The target, a Crinkler effector N-terminal domain-containing protein from Phytophthora: MVKLFCAIVGVAGSAFPVDIDPDQLVGDLKDAIKGENPATITCDAKDLQVFLAKMEGSAWLDGAGAAAVALDERGHPQGFVQMDPTLWIKNPKHFGDNFQPGEGQVHVLVVVPGHVRVDIGGTASRALKYKLPGRSLIVC

The starting binder, a nanobody: QVQLQESGGGLVQPGGSLRLSCAASGDTFGIVLMGWYRQSPGKQRELVATITSKGYTSHVYSVKGRFTISRENAKNAWYLQMNSLKPEDTGVYYCHARKRRGPPSWGQGTQVTVSS

Backbone model:
């Protein structure tokens, strides 16, 4: 088991931990992310997009870095590698074997599709290029 | 032991369609990843498409929009619908299956030939 810290792009707040086995597929990680947020993420886990929370050649983001991530016109975080749901968590394209999370790191960026997001006092992910004050509720 | 049997290969003209089928039998419990590979003459076997037991799919770029992988869990079967076939798609198509741990299981292969 490994603990991955996940952050929803465009949602103010702290990253949340997800426990996953490196021998599981990225598709299983999507299910686990929804499972950790059952009251707030109501869409199908299959509609989530997940990205490594680092740019190529860079260190893992911290909480501030993850909060600063913006989406492009297509709803994708520019410069981040999208994880393939048909590949293993331990795949070299993702975390590799023997990955160990460090304190304060964010490992996964989560993008919820932009059709149904409701901001209840935070930035709305659906707005892609806009930020609104307050908290967010992710509704698909 | 998982046994895999392909069917549906054949000769087809460019622009035509074929549907490959893979049937799994034996110890099929715990299969989490299923897919299709192909091997053209003089080349290495390459991935074409994969599907997970939860329905996530991936297709290599050269077949996106033309090929679609699907599955039928009740029959332990998965399929490759191949549309708009090109001569470059010619090769032996192998189905494969994987459990979370251990080596993949392979079918014997089925020939697909796209020629005028």

Both chains are numbered sequentially, without antibody numbering. On the target, one loop supplies Asp21, Asp23, Gln24 and Leu25, and another runs from Asp84 through Pro85, Thr86 and Leu87 to Trp88. Helices add Gly27, Asp28, Lys30, Asp31, Ala45 and Lys46. The binder meets this site with Val32 in CDR1, Thr50, Thr52, Lys54, Tyr56 and Ser58 in CDR2, and Arg100 and Arg101 in CDR3.

Every structure and outcome here comes from computation, not from an assay. Swaps are always in the binder, and each design is compared with the parent, the best design so far.

Val32Ile + Gly55Trp is a predicted loss for binding. In CDR1, isoleucine packs on target Leu25 and Trp88 as valine does. In CDR2, tryptophan turns a glancing contact with target Lys46 into a backbone hydrogen bond. Both swaps add bulk, but the contacts neither explain the loss nor assign it to one of them.

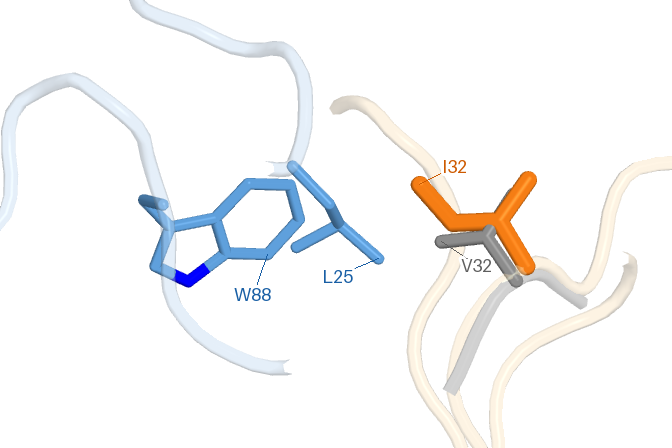
Val32Ile beside target Leu25 and Trp88, with the old side chain gray, the new one orange and target residues blue. These views use one predicted model apiece and draw its polar contacts as dashes; only those that persist from model to model count as bonds in the text.

The Arg101His design is modelled as neither stronger nor weaker than the parent. Arginine forms salt bridges with target Asp21 and Asp23, whereas the largely uncharged histidine only rests against Asp23. Binder Arg100 picks up a salt bridge to Asp21, which may compensate. The parent stays.

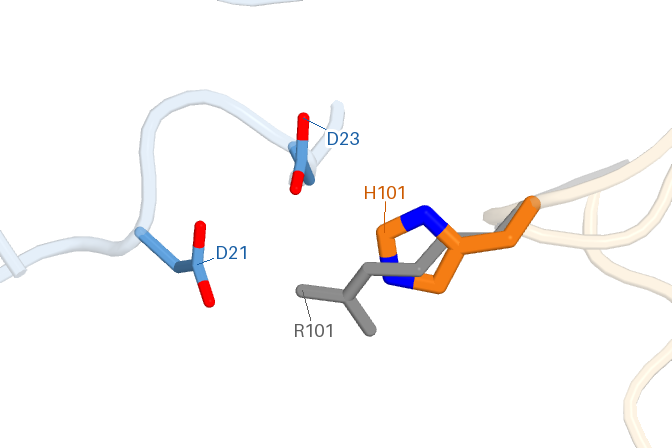
Arg101His with target Asp21 and Asp23.

In predicted binding, Tyr56Phe is a large step backward. Tyrosine lies against target Gly27, Lys30, Lys46 and Pro85 and hydrogen-bonds to the Gly27 backbone. With phenylalanine, the binder cannot be placed confidently. Only the hydroxyl is missing, suggesting that the ring needs its polar tip.

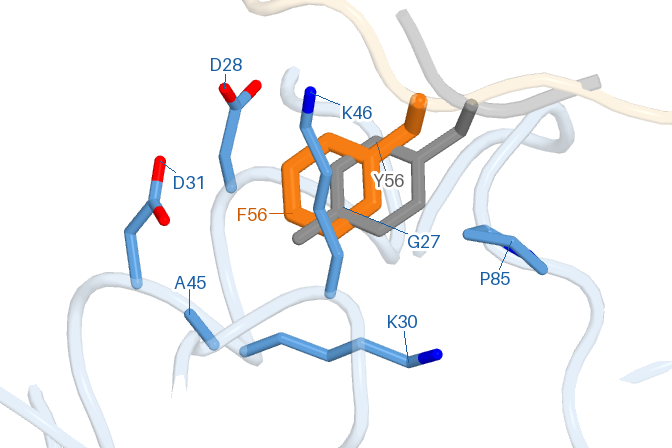
Tyr56Phe among target Gly27, Asp28, Lys30, Asp31, Lys46 and Pro85.

With Gly102Glu, binding is expected to increase. Neither residue holds a lasting contact with the target, but the neighbors in CDR3 change: binder Arg98 and Arg100 now pack on target Trp88, and Arg100 pairs with target Asp21. Replacing a flexible glycine may settle the loop in a useful shape. This design becomes the parent.

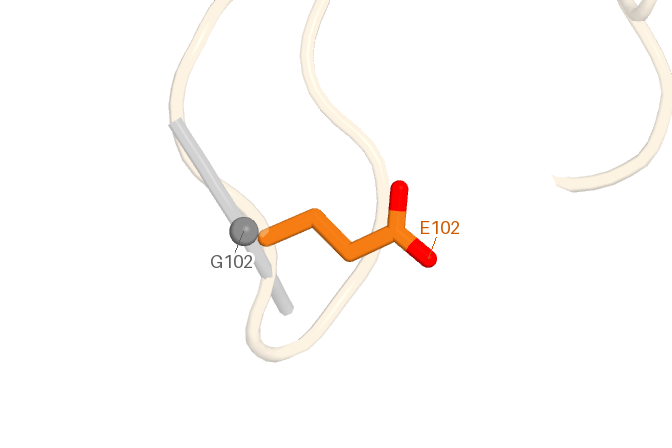
Gly102Glu, with no target residue near enough to draw.

Arg100Lys reduces predicted affinity. Lysine keeps the salt bridge to target Asp21 and still touches Asp23, but loses the hydrogen bond to the Asp23 backbone and the packing on Trp88. Charge alone seems insufficient, since arginine's flat guanidinium group also offers several hydrogen-bond donors and a broad packing surface.

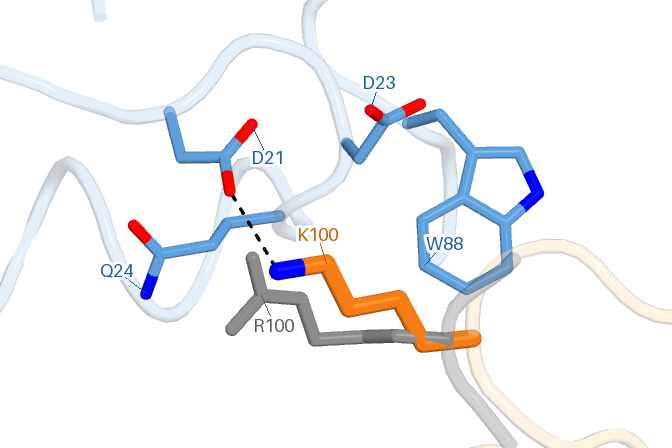
Arg100Lys with target Asp21, Asp23, Gln24 and Trp88.

Tyr56Lys is a large computed loss for binding. Tyrosine's packing on target Gly27, Lys30, Lys46 and Pro85 gives way to an uncertain binding mode. A flexible, positive chain is probably a poor substitute for a ring between two target lysines.

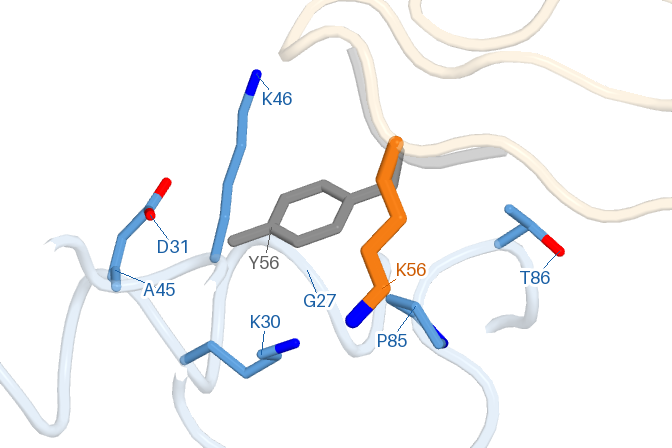
Tyr56Lys laid onto the earlier design's pose, near target Gly27, Lys30, Lys46 and Pro85.

The Thr50Asn + Gly55Asp design is predicted to be the stronger binder. Asparagine packs on target Thr86, where threonine made a hydrogen bond, and aspartate only grazes target Lys46, as glycine did. Elsewhere in CDR2, Tyr56 gains packing on target Asp31 and Ser58 a hydrogen bond to target Asp84. The loop may sit better, though neither swap can be credited alone. Both are carried forward.

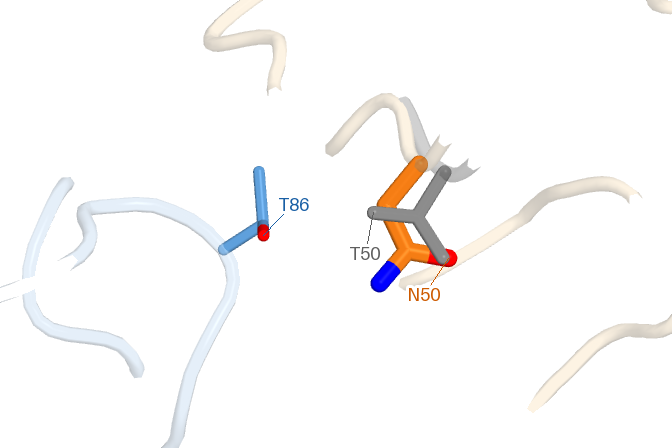
Thr50Asn beside target Thr86.

In modelled binding, Tyr56Val + Arg100Phe falls far behind the parent, and no reliable complex emerges. Valine lacks the reach and hydroxyl with which tyrosine hydrogen-bonds to target Gly27 and Asp31, and phenylalanine cannot form arginine's salt bridge to target Asp21. Either could be responsible.

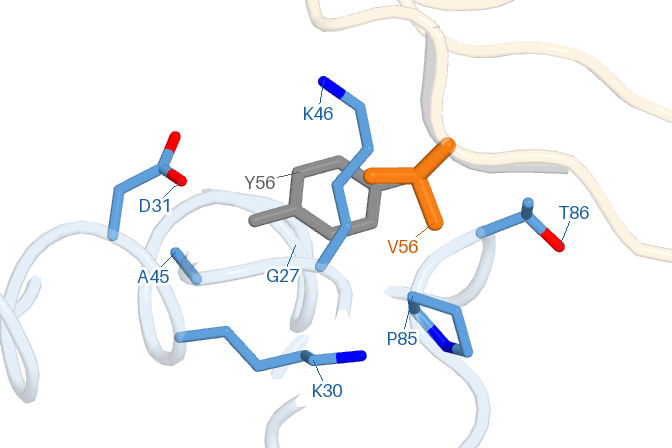
Tyr56Val laid onto the earlier design's pose, near target Gly27, Lys30, Asp31, Lys46 and Pro85.

With Asp55Asn, binding is expected to stay level. Both residues merely brush target Lys46, so attraction between aspartate and that lysine is unlikely to explain the preceding gain. The parent keeps Asp55.

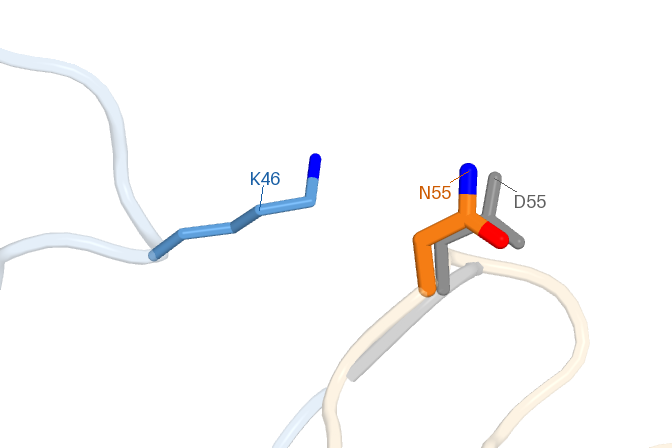
Asp55Asn beside target Lys46.

Ser58Gly + Arg100Pro sharply reduces predicted affinity. Glycine gives up serine's hydrogen bond to target Asp84 and most of its contact with Thr86. Proline loses the salt bridge to target Asp21 and only skims Asp23 and Trp88. Binder Val32 also slips off target Leu25. All three CDRs lose contacts, and the blame cannot be divided between the swaps.

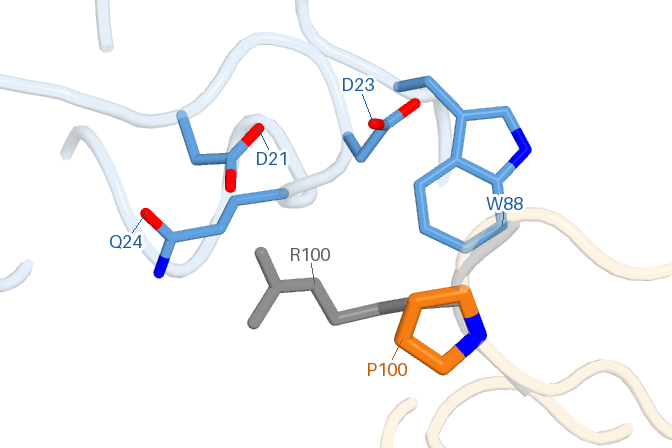
Arg100Pro with target Asp21, Asp23, Gln24 and Trp88.

Val32Asp is a large predicted loss. Valine sits against the hydrophobic target Leu25 and Trp88, whereas aspartate leaves Trp88 and hardly reaches Leu25. Binder Arg100 gains packing on target Asp21 but loses its hydrogen bond to the Asp23 backbone. The likely cost is placing a charge, which prefers water, against a nonpolar patch.

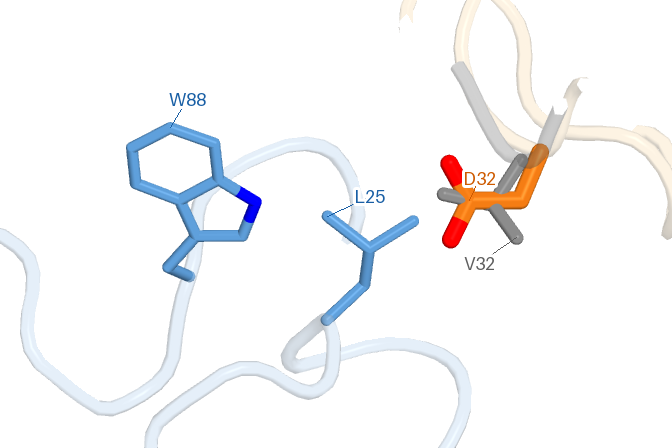
Val32Asp beside target Leu25 and Trp88.

The Lys54Gly + Thr57Phe design is modelled as the weaker binder. Lysine forms salt bridges with target Asp28 and Asp31 and a backbone hydrogen bond with Lys46, while glycine retains only a faint touch on Lys46. Position 57 stays at the fringe of target Pro85 and Thr86 with either residue. The missing salt bridges are the likelier cause, although that swap is not tested alone.

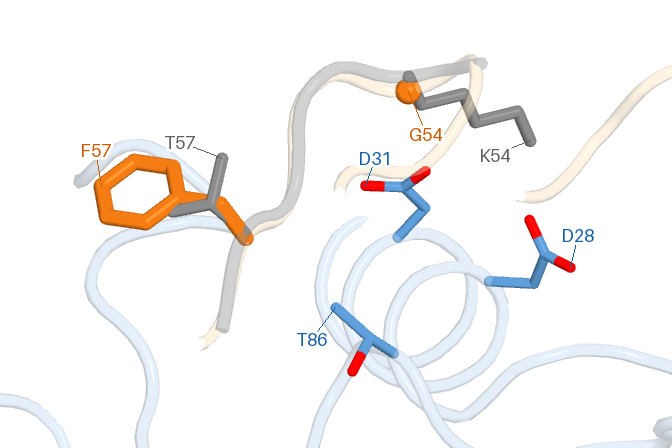
Lys54Gly + Thr57Phe with target Asp28, Asp31 and Thr86.

In predicted binding, Leu33Ala is an improvement over the parent. This CDR1 position trades leucine's packing on target Thr86 for alanine's on target Leu25, and binder Arg98 gains a hydrogen bond to the Thr86 backbone. The smaller side chain plausibly makes room for that bond. This design becomes the parent.

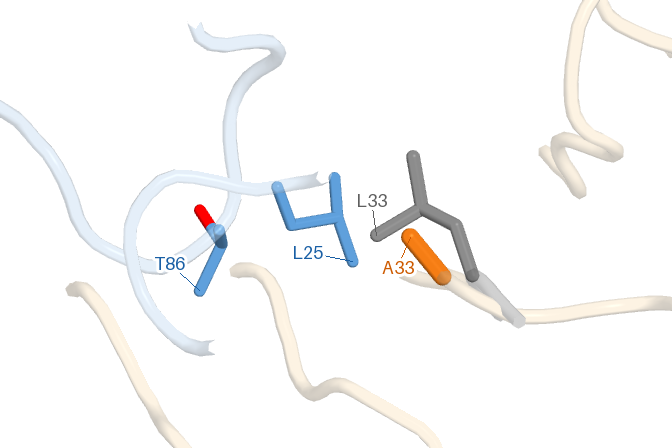
Leu33Ala with target Leu25 and Thr86.

With Thr52Ile + Arg100Tyr, binding is expected to drop steeply, and the binder has no dependable placement. Isoleucine puts a larger, nonpolar group where threonine packs on target Leu25 and Thr86. Tyrosine removes the charge that pairs with target Asp21. The result fits the earlier losses at position 100 but cannot settle whether isoleucine is tolerated.

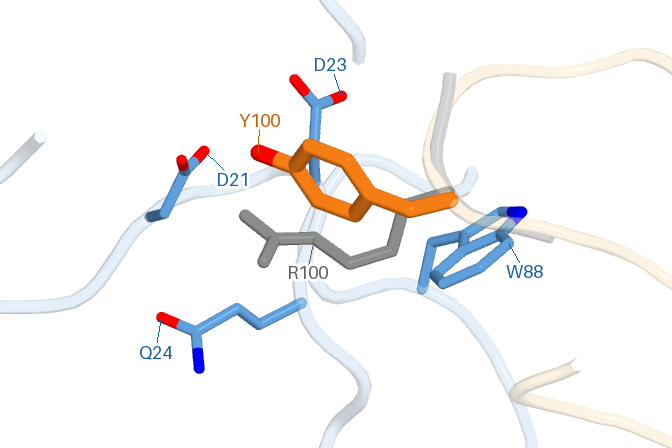
Arg100Tyr laid onto the earlier design's pose, near target Asp21, Asp23, Gln24 and Trp88.

Ser58Lys is neutral for predicted affinity. Lysine loses the hydrogen bond to target Asp84 but packs on both Asp84 and Thr86, without forming a salt bridge. Serine's bond therefore seems replaceable, and the parent stays.

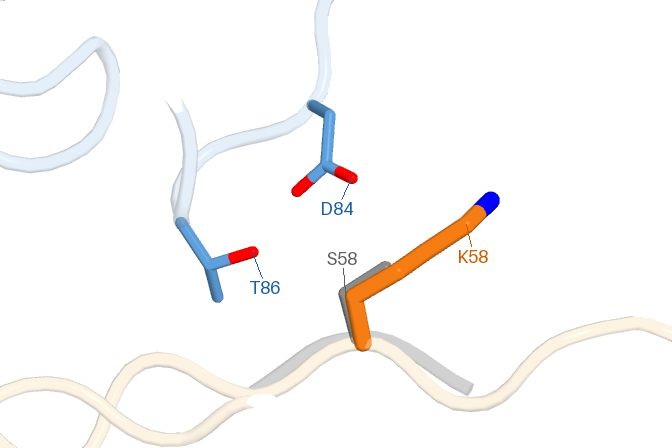
Ser58Lys with target Asp84 and Thr86.

Arg98Lys leaves computed binding about the same. Lysine reproduces both the hydrogen bond to the target Thr86 backbone and the packing on Trp88. Here, unlike at position 100, either long basic side chain appears to serve. Arg98 is retained.

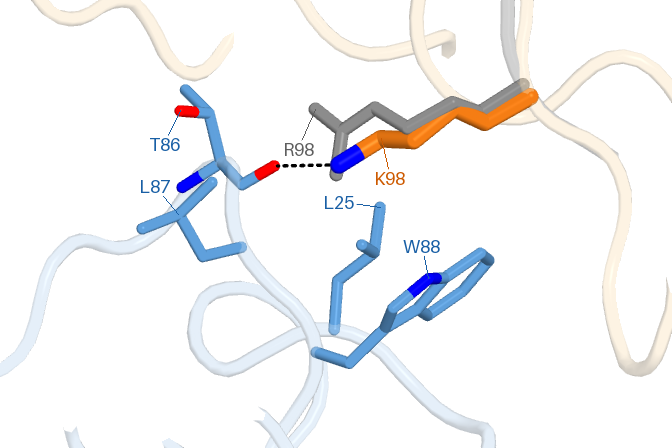
Arg98Lys with target Leu25, Thr86, Leu87 and Trp88.

The Val32Leu + Tyr56His design is predicted to be a much weaker binder. Leucine keeps target Trp88 but loses Leu25, and binder Arg100 comes away from Trp88. Histidine preserves the hydrogen bonds to target Gly27 and Asp31 and most of the packing, though not that on Asp31. A poorer fit at the hydrophobic patch, the smaller ring, or both may be to blame.

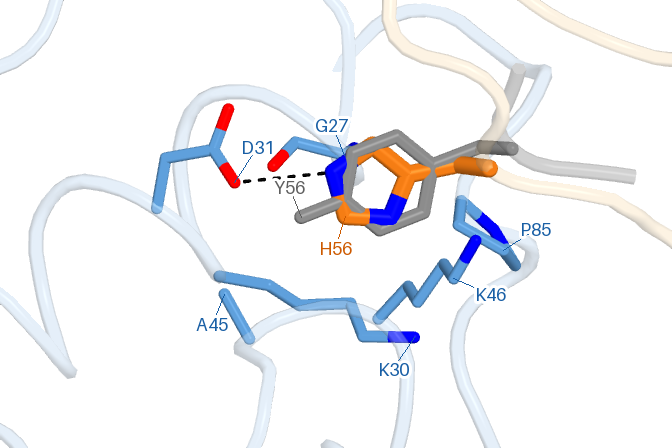
Tyr56His among target Gly27, Lys30, Asp31, Lys46 and Pro85.

In modelled binding, Tyr56Thr is a large step backward, with no trustworthy arrangement of the complex. Threonine has a hydroxyl but is probably too short to reach target Gly27 and Asp31 or to fill the space between Lys30, Lys46 and Pro85. Together with the phenylalanine result, this suggests that ring and hydroxyl are both needed.

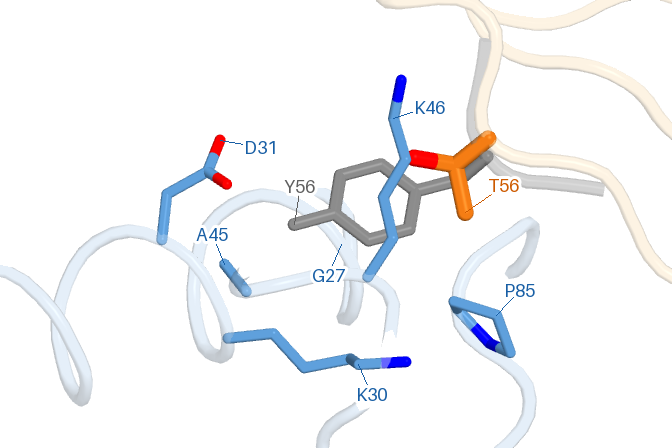
Tyr56Thr laid onto the earlier design's pose, near target Gly27, Lys30, Asp31, Lys46 and Pro85.

The best design overall is Leu33Ala + Thr50Asn + Gly55Asp + Gly102Glu, predicted to bind far better than the start, with a confidently modelled interface: QVQLQESGGGLVQPGGSLRLSCAASGDTFGIVAMGWYRQSPGKQRELVANITSKDYTSHVYSVKGRFTISRENAKNAWYLQMNSLKPEDTGVYYCHARKRREPPSWGQGTQVTVSS

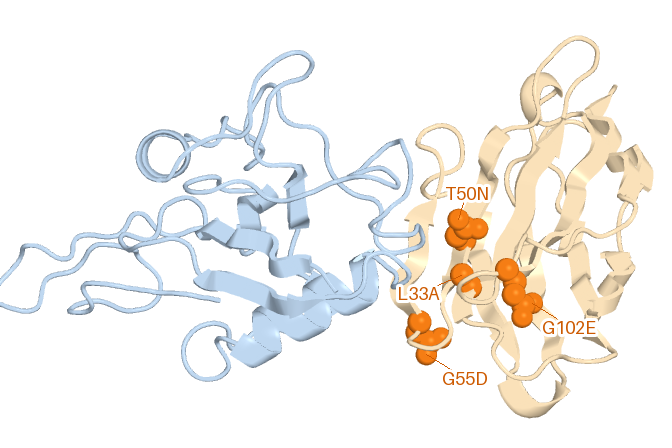
The whole final complex, with the target pale blue, the binder pale orange and side chains that differ from the start as orange spheres.

Against this target, the predictions favor tyrosine at binder position 56, packed among target Gly27, Lys30, Lys46 and Pro85 and hydrogen-bonded to Gly27 and Asp31. They favor arginine at 100, linking target Asp21, Asp23 and Trp88, and compact, nonpolar valine at 32 against target Leu25 and Trp88. Lysine at 54 probably matters for its pairing with target Asp28 and Asp31.

Around target Leu25 and Thr86, the favored binder has a small alanine at 33, threonine at 52 and asparagine at 50, which hydrogen-bonds to Thr86 in the final model. Arginine or lysine serves at 98. Positions 55, 58 and 101 accept at least one alternative each, and glutamate at 102 seems to help indirectly, through the shape of CDR3.

The predictions argue against a negative charge at 32, any of the tested replacements for Tyr56 or Arg100, and, less certainly, extra bulk at 32 or removal of the Lys54 side chain. They favor keeping these anchors and adjusting the residues around them.